Student: The target is a CinA family protein from Ezakiella: MDALDLICKEIVDTAIKKELTISTAESFTAGLIASSIARIPGASNVLYGGAVTYMVEAKTMFLGIPRDYINIHGVVSKNVANQMAIQIRKKTVSDFGIGTTGYAGPGEEAGHVFVSIADENKVYNLEMNLSLSRNMVRLTASKAVLKKLLSIIREV

The starting binder is a nanobody: QVQLQESGGGLVQAGGSLRLSCKASGITFSDVESTWYRQAPGKERELVALITLEGNIYTVDSVKGRFTISRDNVQNTVYLEMNNLKPEDTAVYYCNAFSEADSSLYWGQGTQVTVSS

The predicted pose of the binder on its target:
Amino acid sequence: MDALDLICKEIVDTAIKKELTISTAESFTAGLIASSIARIPGASNVLYGGAVTYMVEAKTMFLGIPRDYINIHGVVSKNVANQMAIQIRKKTVSDFGIGTTGYAGPGEEAGHVFVSIADENKVYNLEMNLSLSRNMVRLTASKAVLKKLLSIIREV
Amino acid sequence: QVQLQESGGGLVQAGGSLRLSCKASGITFSDVESTWYRQAPGKERELVALITLEGNIYTVDSVKGRFTISRDNVQNTVYLEMNNLKPEDTAVYYCNAFSEADSSLYWGQGTQVTVSS
């Protein structure tokens, strides 16, 4: 069991014990977070589901984030990541929503990513600049947000 | 302790207008991002309008041109002006505030808006 599987096992086991549910809104991670949780036996009690909002329009269409909000703040921004997490949580009536947006690469913005977690009362965000390949950006960002989620649910 | 209190809901005929208010204690609206949400029976809660702490306004397409969010910093109140109301606008409307400074979300209890045909 690799490091990501160990993190996700701890998340699933803890969330079952505390009766917590998780939802995801993923852009550049494109379902990797939800998939990583789903690898763990018992995930059907924890993972509500999610949306892959890869294009800008999908963020408006699936999550209800206003187009003008995205245009002014930028699709890769703390503001949009926060709204992705907030909206998926509210839409699914889950305990936690995860939002991810960023540039996986290639390109000059490669590795610039935002990840967010929302619960009823808090929004946690993390900005990262990762000098990594496209798929390592996706994996590293996914692991980072899942490690943060584990620390949050342990204190519930 | 932070509290958000919505008011101004009620029953109105189609084509009518209402003004919702959200008064805050324990926070200052000029320091937070404020959002109106609504939840129709049997549906998920959806974002309707948002005002940033800088005062930038955003509305969803379904109510654009009909609904306007605003903020009165003296009264510490956020408003939703609703015009040309339609039966599909019937919902419980919720005020929300996001304080980035302390990473906190605050919710009001909601106010019912009912639009009859």
């Amino acid at each position: 069991m690799d490091a990501l599987d160990l993190i996700c096992k701890e998340i699933v086991d803890t969330a079952i014990k505390k009766e917590l549910t998780i939802s995801t809104a993923e852009s550049f991670t494109a379902g990797l977070i939800a998939s990583s949780i789903a690898r763990i036996p018992g995930a059907s009690n924890v993972l509500y589901g999610g949306a892959v909002t890869y294009m800008v329009e999908a963020k408006t269409m699936f999550l209800g984030i206003p187009r003008d909000y995205i245009n002014i703040h930028g699709v890769v921004s703390k503001n949009v990541a926060n709204q992705m997490a907030i909206q998926i949580r509210k839409k699914t009536v889950s305990d936690f929503g995860i939002g991810t947006t960023g540039y996986a690469g290639p390109g000059e913005e490669a590795g610039h990513v935002f990840v967010s977690i929302a619960d009823e009362n808090k929004v946690y965000n993390l900005e990262m600049n990762l000098s990594l390949s496209r798929n390592m950006v996706r994996l590293t960002a996914s692991k980072a947000v899942l490690k943060k989620l584990l620390s949050i649910i342990r204190e519930v | 302790q932070v509290q958000l209190q919505e008011s101004g809901g009620g029953l109105v005929q189609a084509g009518g207008s209402l003004r919702l208010s959200c008064k805050a204690s324990g926070i200052t609206f000029s320091d937070v991002e404020s959002t109106w949400y609504r939840q129709a029976p049997g549906k998920e809660r959806e974002l309707v309008a948002l005002i940033t702490l800088e005062g930038n306004i955003y509305t969803v397409d379904s109510v654009k041109g009909r609904f306007t969010i605003s903020r009165d910093n003296v009264q510490n109140t956020v408003y939703l002006e609703m015009n040309n109301l339609k039966p599909e606008d019937t919902a419980v409307y919720y005020c929300n505030a996001f304080s980035e400074a302390d990473s906190s979300l605050y919710w009001g209890q909601g106010t019912q808006v009912t639009v009859s045909s």

Numbering each chain sequentially, how does it sit?

Tutor: The binder's CDR3 makes backbone hydrogen bonds with target N121, K122 and V123. Binder E33, L50 and Y58 gather around target Y69, while the framework meets target Q87, K90 and K91. All structures and binding changes here are computed, with no confirmation by measurement.

Student: The first candidate carries Y58->R and S104->T. Binder Y58 rests against target P66, D68, Y69 and I72; S104 hydrogen-bonds to target K122. Is the pair predicted to strengthen or weaken binding?

Tutor: To weaken it greatly. No reliable pose emerges. Charged arginine may suit that partly hydrophobic patch poorly, but either substitution could be responsible.

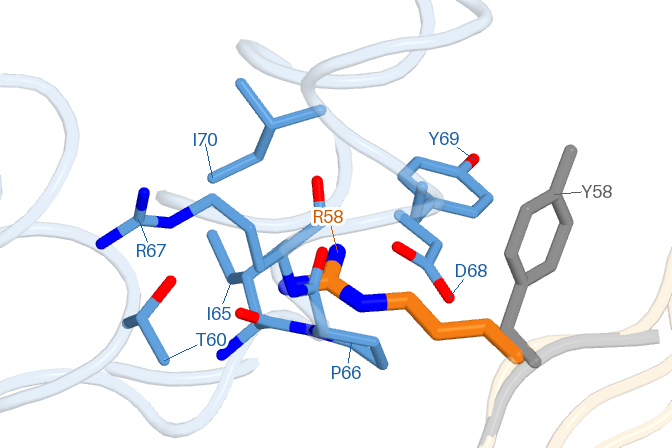
Y58->R laid onto the earlier pose near target P66, R67, D68 and Y69, with the old side chain gray, the new orange and the target blue. Dashes in these pictures mark polar contacts in a single prediction; the text follows the consensus of the predictions, so the two can differ.

Student: Binder D102 has a backbone hydrogen bond with target K122. Does D102->G enhance predicted affinity?

Tutor: No, it diminishes it. That bond survives, but binder S104 loses its own to target K122. Glycine may loosen the loop here.

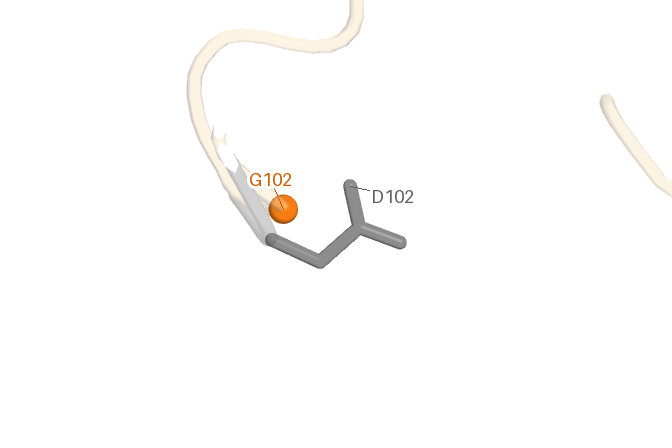
D102->G, with no target residue close enough to be drawn.

Student: Binder L105 nestles among target I86, E120, N121 and V123, pairing backbones with N121. Is the predicted effect of L105->W positive, negative or null?

Tutor: Strongly negative, with no dependable placement. Tryptophan is probably too bulky for the space.

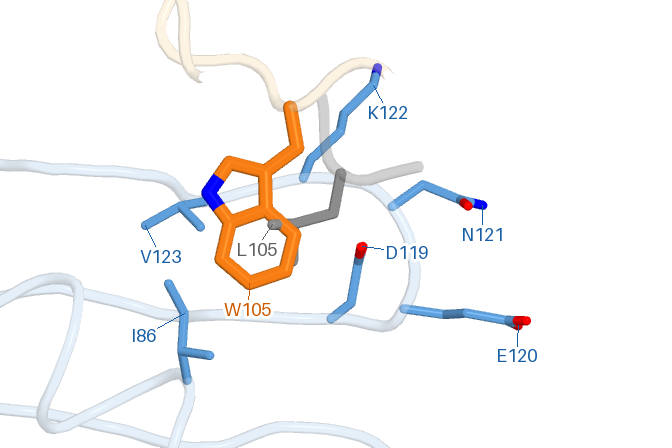
L105->W among target I86, E120, N121 and V123.

Student: Take L50->T, Y58->M and S104->R. Binder L50 touches target Y69, Y58 covers the surrounding patch, and S104 bonds to target K122. Is predicted binding worse?

Tutor: Yes, far worse, and the pose is uncertain. Poorer packing around target Y69 is plausible, though no substitution is isolated.

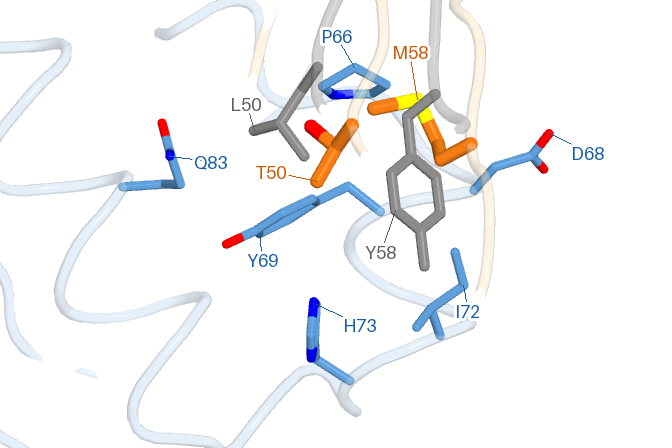
Y58->M and L50->T near target P66, D68, Y69 and I72.

Student: Binder S103 hydrogen-bonds to the backbone of target V123 through both backbone and side chain. Is S103->G predicted to strengthen or weaken binding?

Tutor: To strengthen it, so it is carried forward. The backbone pairing stays. Binder F98 gains target N82, E100 trades its salt bridge with target K78 for a hydrogen bond to target N79, and S104 loses its bond to target K122. Glycine may let the loop settle more comfortably.

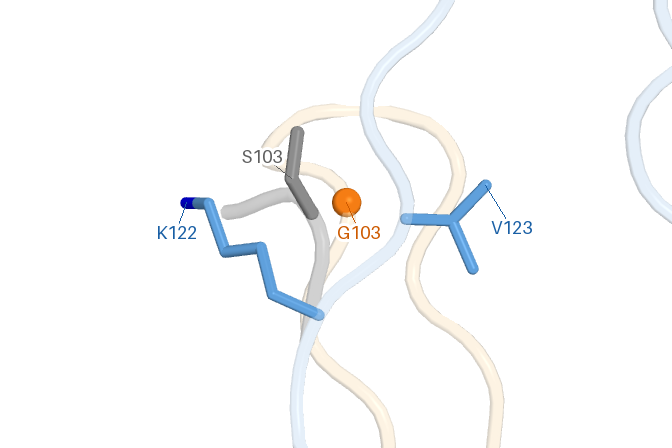
S103->G beside target K122 and V123.

Student: Y58->A and L105->R alter the contacts around target Y69 and I86, respectively. Is predicted affinity enhanced over the best design so far?

Tutor: No, sharply diminished, without a credible pose. Burying arginine's charge in leucine's place could be costly, although the pair cannot establish that.

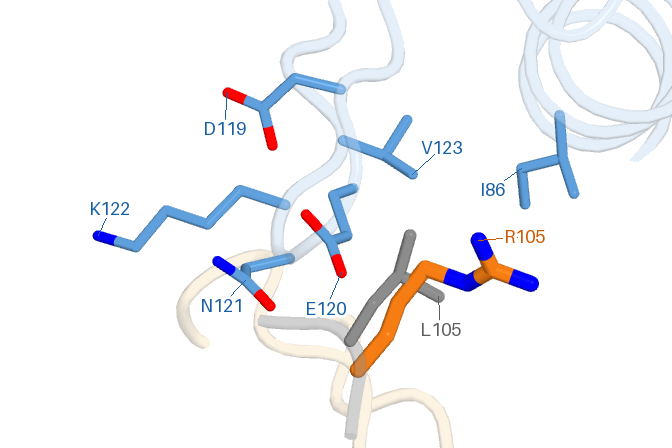
L105->R among target I86, E120, N121 and V123.

Student: Consider F98->Y, D102->I and S104->N. Binder F98 touches target N82 and V123, D102 bonds to target K122, and S104 grazes target N121 and K122. Is the predicted effect positive, negative or null?

Tutor: Heavily negative. The complex is too uncertain for contacts to explain why.

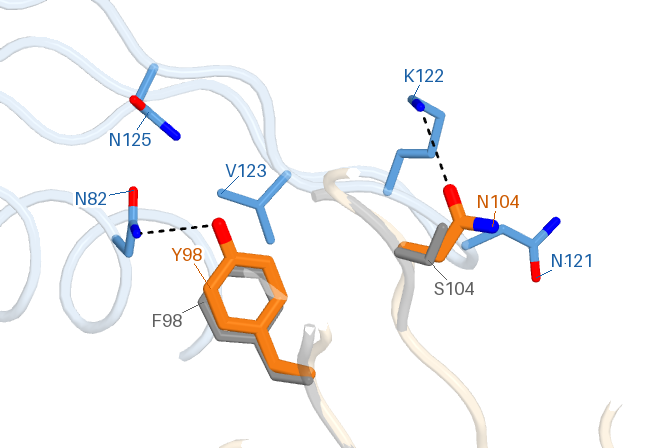
F98->Y and S104->N near target N82, N121, K122 and V123.

Student: Is L50->N, replacing the leucine against target Y69, expected to bind worse?

Tutor: Yes, far worse, with no convincing pose. The target's aromatic ring probably needs a hydrophobic partner, and asparagine is polar.

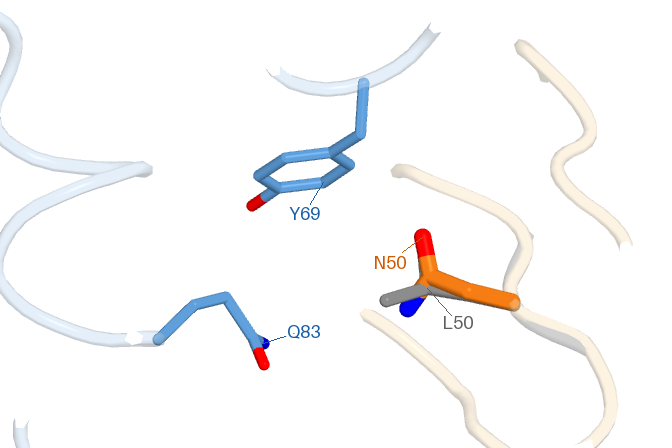
L50->N laid onto the earlier pose near target Y69 and Q83.

Student: Binder T52 brushes target Y69 and H73; G103 pairs with target V123. Are T52->L and G103->P predicted to strengthen or weaken binding?

Tutor: To weaken it severely, leaving the pose unresolved. Proline restricts the backbone and lacks an amide hydrogen, so it may disrupt the pairing; leucine could also contribute.

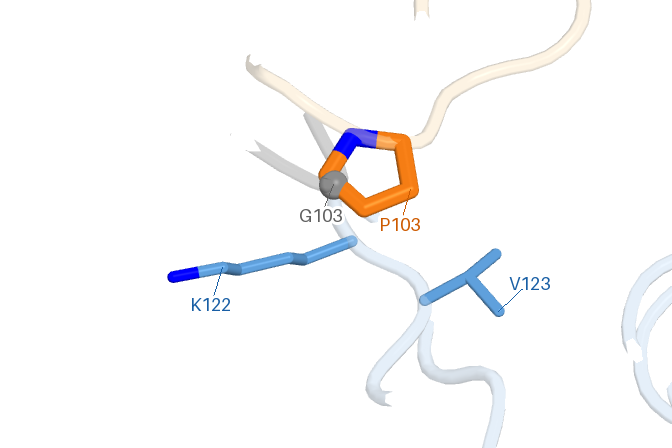
G103->P beside target K122 and V123.

Student: Binder E100 hydrogen-bonds to target N79. Does E100->S enhance predicted affinity?

Tutor: No, it is comparable, and is not kept. Serine only skims target K78, while binder Y37 gains packing against target Q87. The lost hydrogen bond seems dispensable.

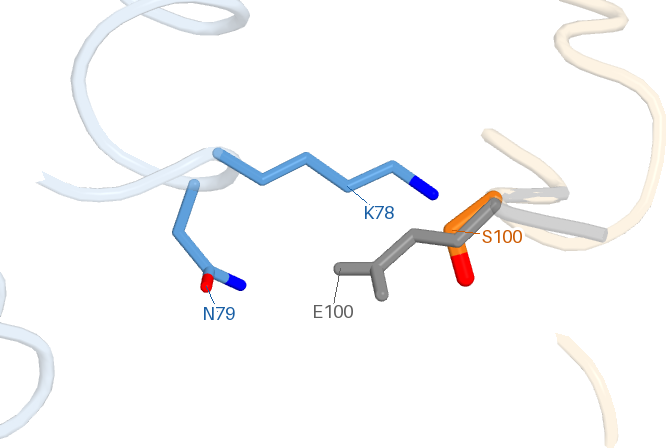
E100->S near target K78 and N79.

Student: What about E100->T with G103->V, at the residues bonding to target N79 and V123: positive, negative or null?

Tutor: Predicted to be very negative, with no trustworthy pose. Since serine is tolerated at binder position 100, branched valine crowding the backbone pairing is the likelier cause.

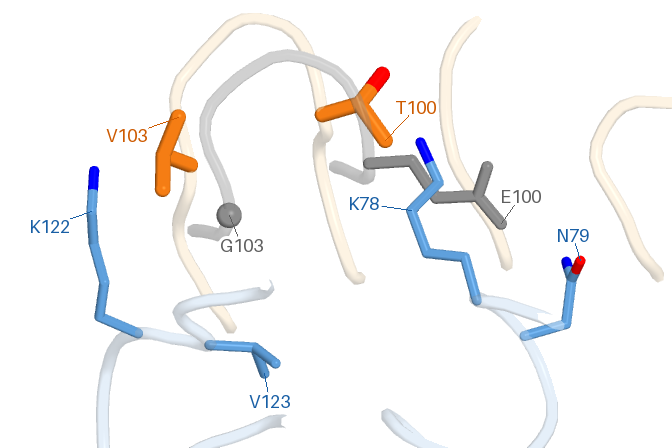
G103->V and E100->T laid onto the earlier pose near target K78, N79, K122 and V123.

Student: L105->I puts an isomer of leucine against target I86, E120, N121 and V123. Is predicted binding worse?

Tutor: Yes, far worse, and the binder cannot be placed reliably. Isoleucine branches nearer the backbone, suggesting that this site demands shape as well as hydrophobicity.

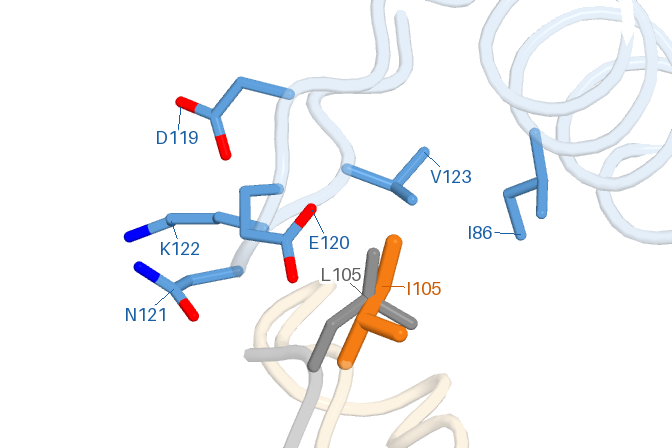
L105->I among target I86, E120, N121 and V123.

Student: Binder Y58 still covers target P66, D68, Y69 and I72, and F98 meets target N82 and V123. Are Y58->A and F98->L predicted to strengthen or weaken binding?

Tutor: To strengthen it greatly, and both are kept. Binder A58 retains that patch except target I72, which binder N56 now touches; L98 retains target V123. Smaller side chains may let the surfaces fit better, but neither earns the credit alone. This also points to L105->R as the trouble in the earlier pair.

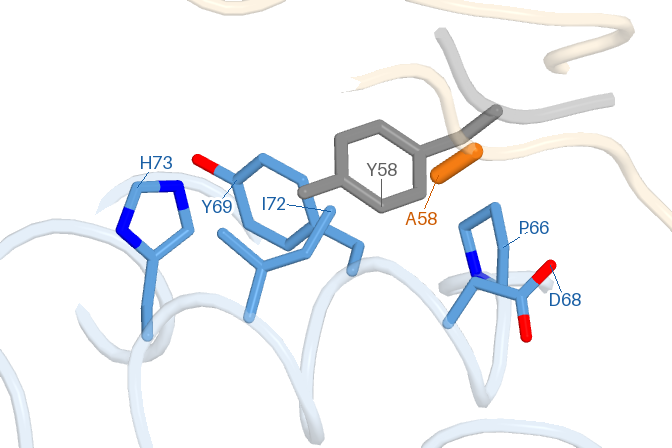
Y58->A near target P66, D68, Y69 and I72.

Student: Binder T59 lightly contacts target P66 and D68, as S104 does target N121 and K122. Do T59->R and S104->I enhance predicted affinity?

Tutor: No, they diminish it. Both remain peripheral, and binder Y37 gains contact with target K90. These contacts do not explain the decline.

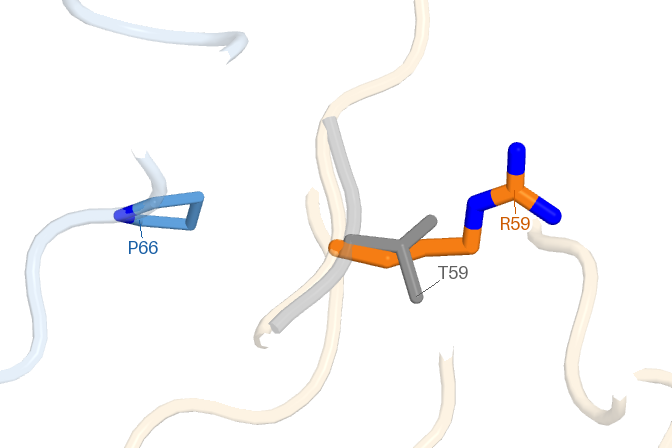
T59->R near target P66.

Student: Now E33->M, N56->L and A58->G. Binder E33 hydrogen-bonds to target Y69 and Q83, N56 touches target I72, and A58 meets target P66, D68 and Y69. Is the predicted effect positive, negative or null?

Tutor: Strongly negative, with no clear pose. Methionine cannot reproduce glutamate's hydrogen bonds, a plausible cause, though the other substitutions may share the blame.

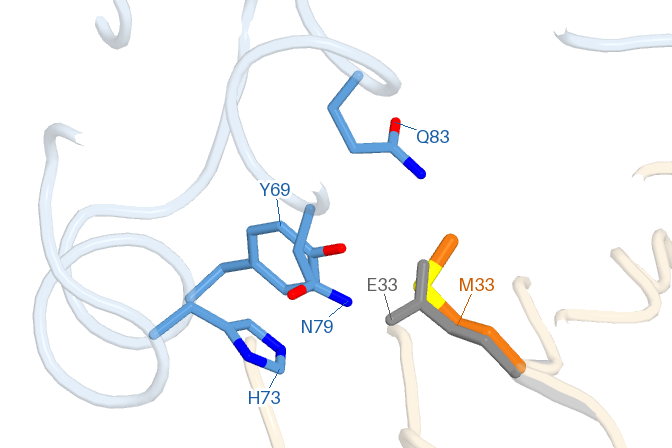
E33->M laid onto the earlier pose near target Y69, H73, N79 and Q83.

Student: A58->I enlarges that alanine by target Y69, and D102->N changes the residue bonded to target K122. Is this candidate expected to bind worse?

Tutor: No, about equally, and neither is kept. Binder I58 adds target I72 and N102 preserves the backbone bond. Extra contact apparently need not help.

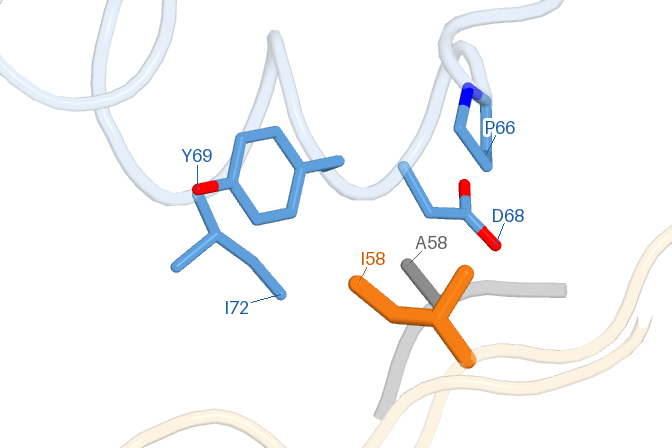
A58->I near target P66, D68, Y69 and I72.

Student: Take N56->R, I57->T and E100->D. Binder N56 lies against target I72, I57 grazes target D68 and I72, and E100 bonds to target N79. Are they predicted to strengthen or weaken binding?

Tutor: To strengthen it, and all are kept. Binder R56 and T57 retain those contacts, D100 forms a salt bridge with target K78, and L50 gains target P66. The shorter acid may position its charge better, but its share is not isolated.

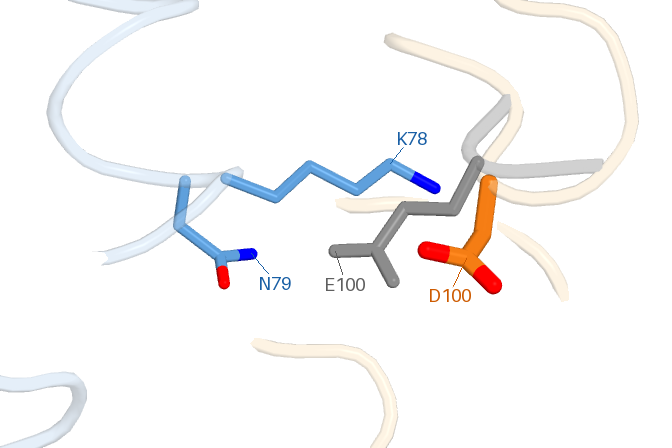
E100->D near target K78 and N79.

Student: Which design is best overall?

Tutor: That one, predicted to bind far better than the start, with a confidently modelled interface. It carries N56->R, I57->T, Y58->A, F98->L, E100->D and S103->G: QVQLQESGGGLVQAGGSLRLSCKASGITFSDVESTWYRQAPGKERELVALITLEGRTATVDSVKGRFTISRDNVQNTVYLEMNNLKPEDTAVYYCNALSDADGSLYWGQGTQVTVSS

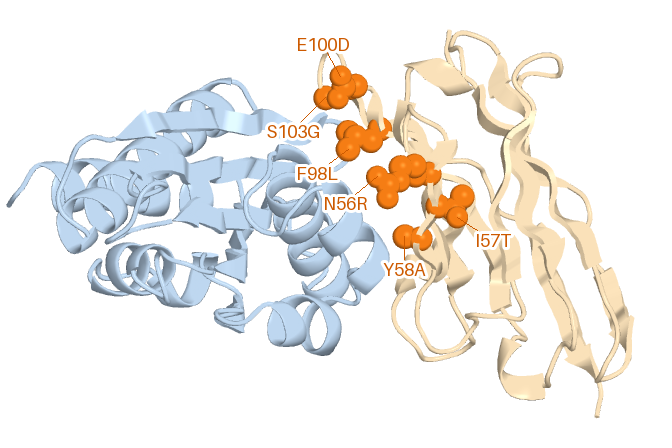
The whole final complex, with the target pale blue, the binder pale orange and side chains that differ from the start as orange spheres.

Student: What does this target want from a binder?

Tutor: In CDR3, the predictions favor backbone pairing with target N121 and V123, using binder G103 and, specifically, leucine at 105. Around target Y69, they favor hydrophobic binder L50 and probably the hydrogen-bonding E33. Binder A58 and L98 are favored together, as are R56, T57 and D100, whose acid faces target K78. The unvaried framework adds packing around target Q87 and K90, and salt bridges to target R67 and D68.

They argue against bulk or early branching at binder position 105, a small polar residue at 50 and glycine at 102. Less certainly, since these come with other substitutions, they disfavor arginine at 58 or 105, and proline or valine at 103.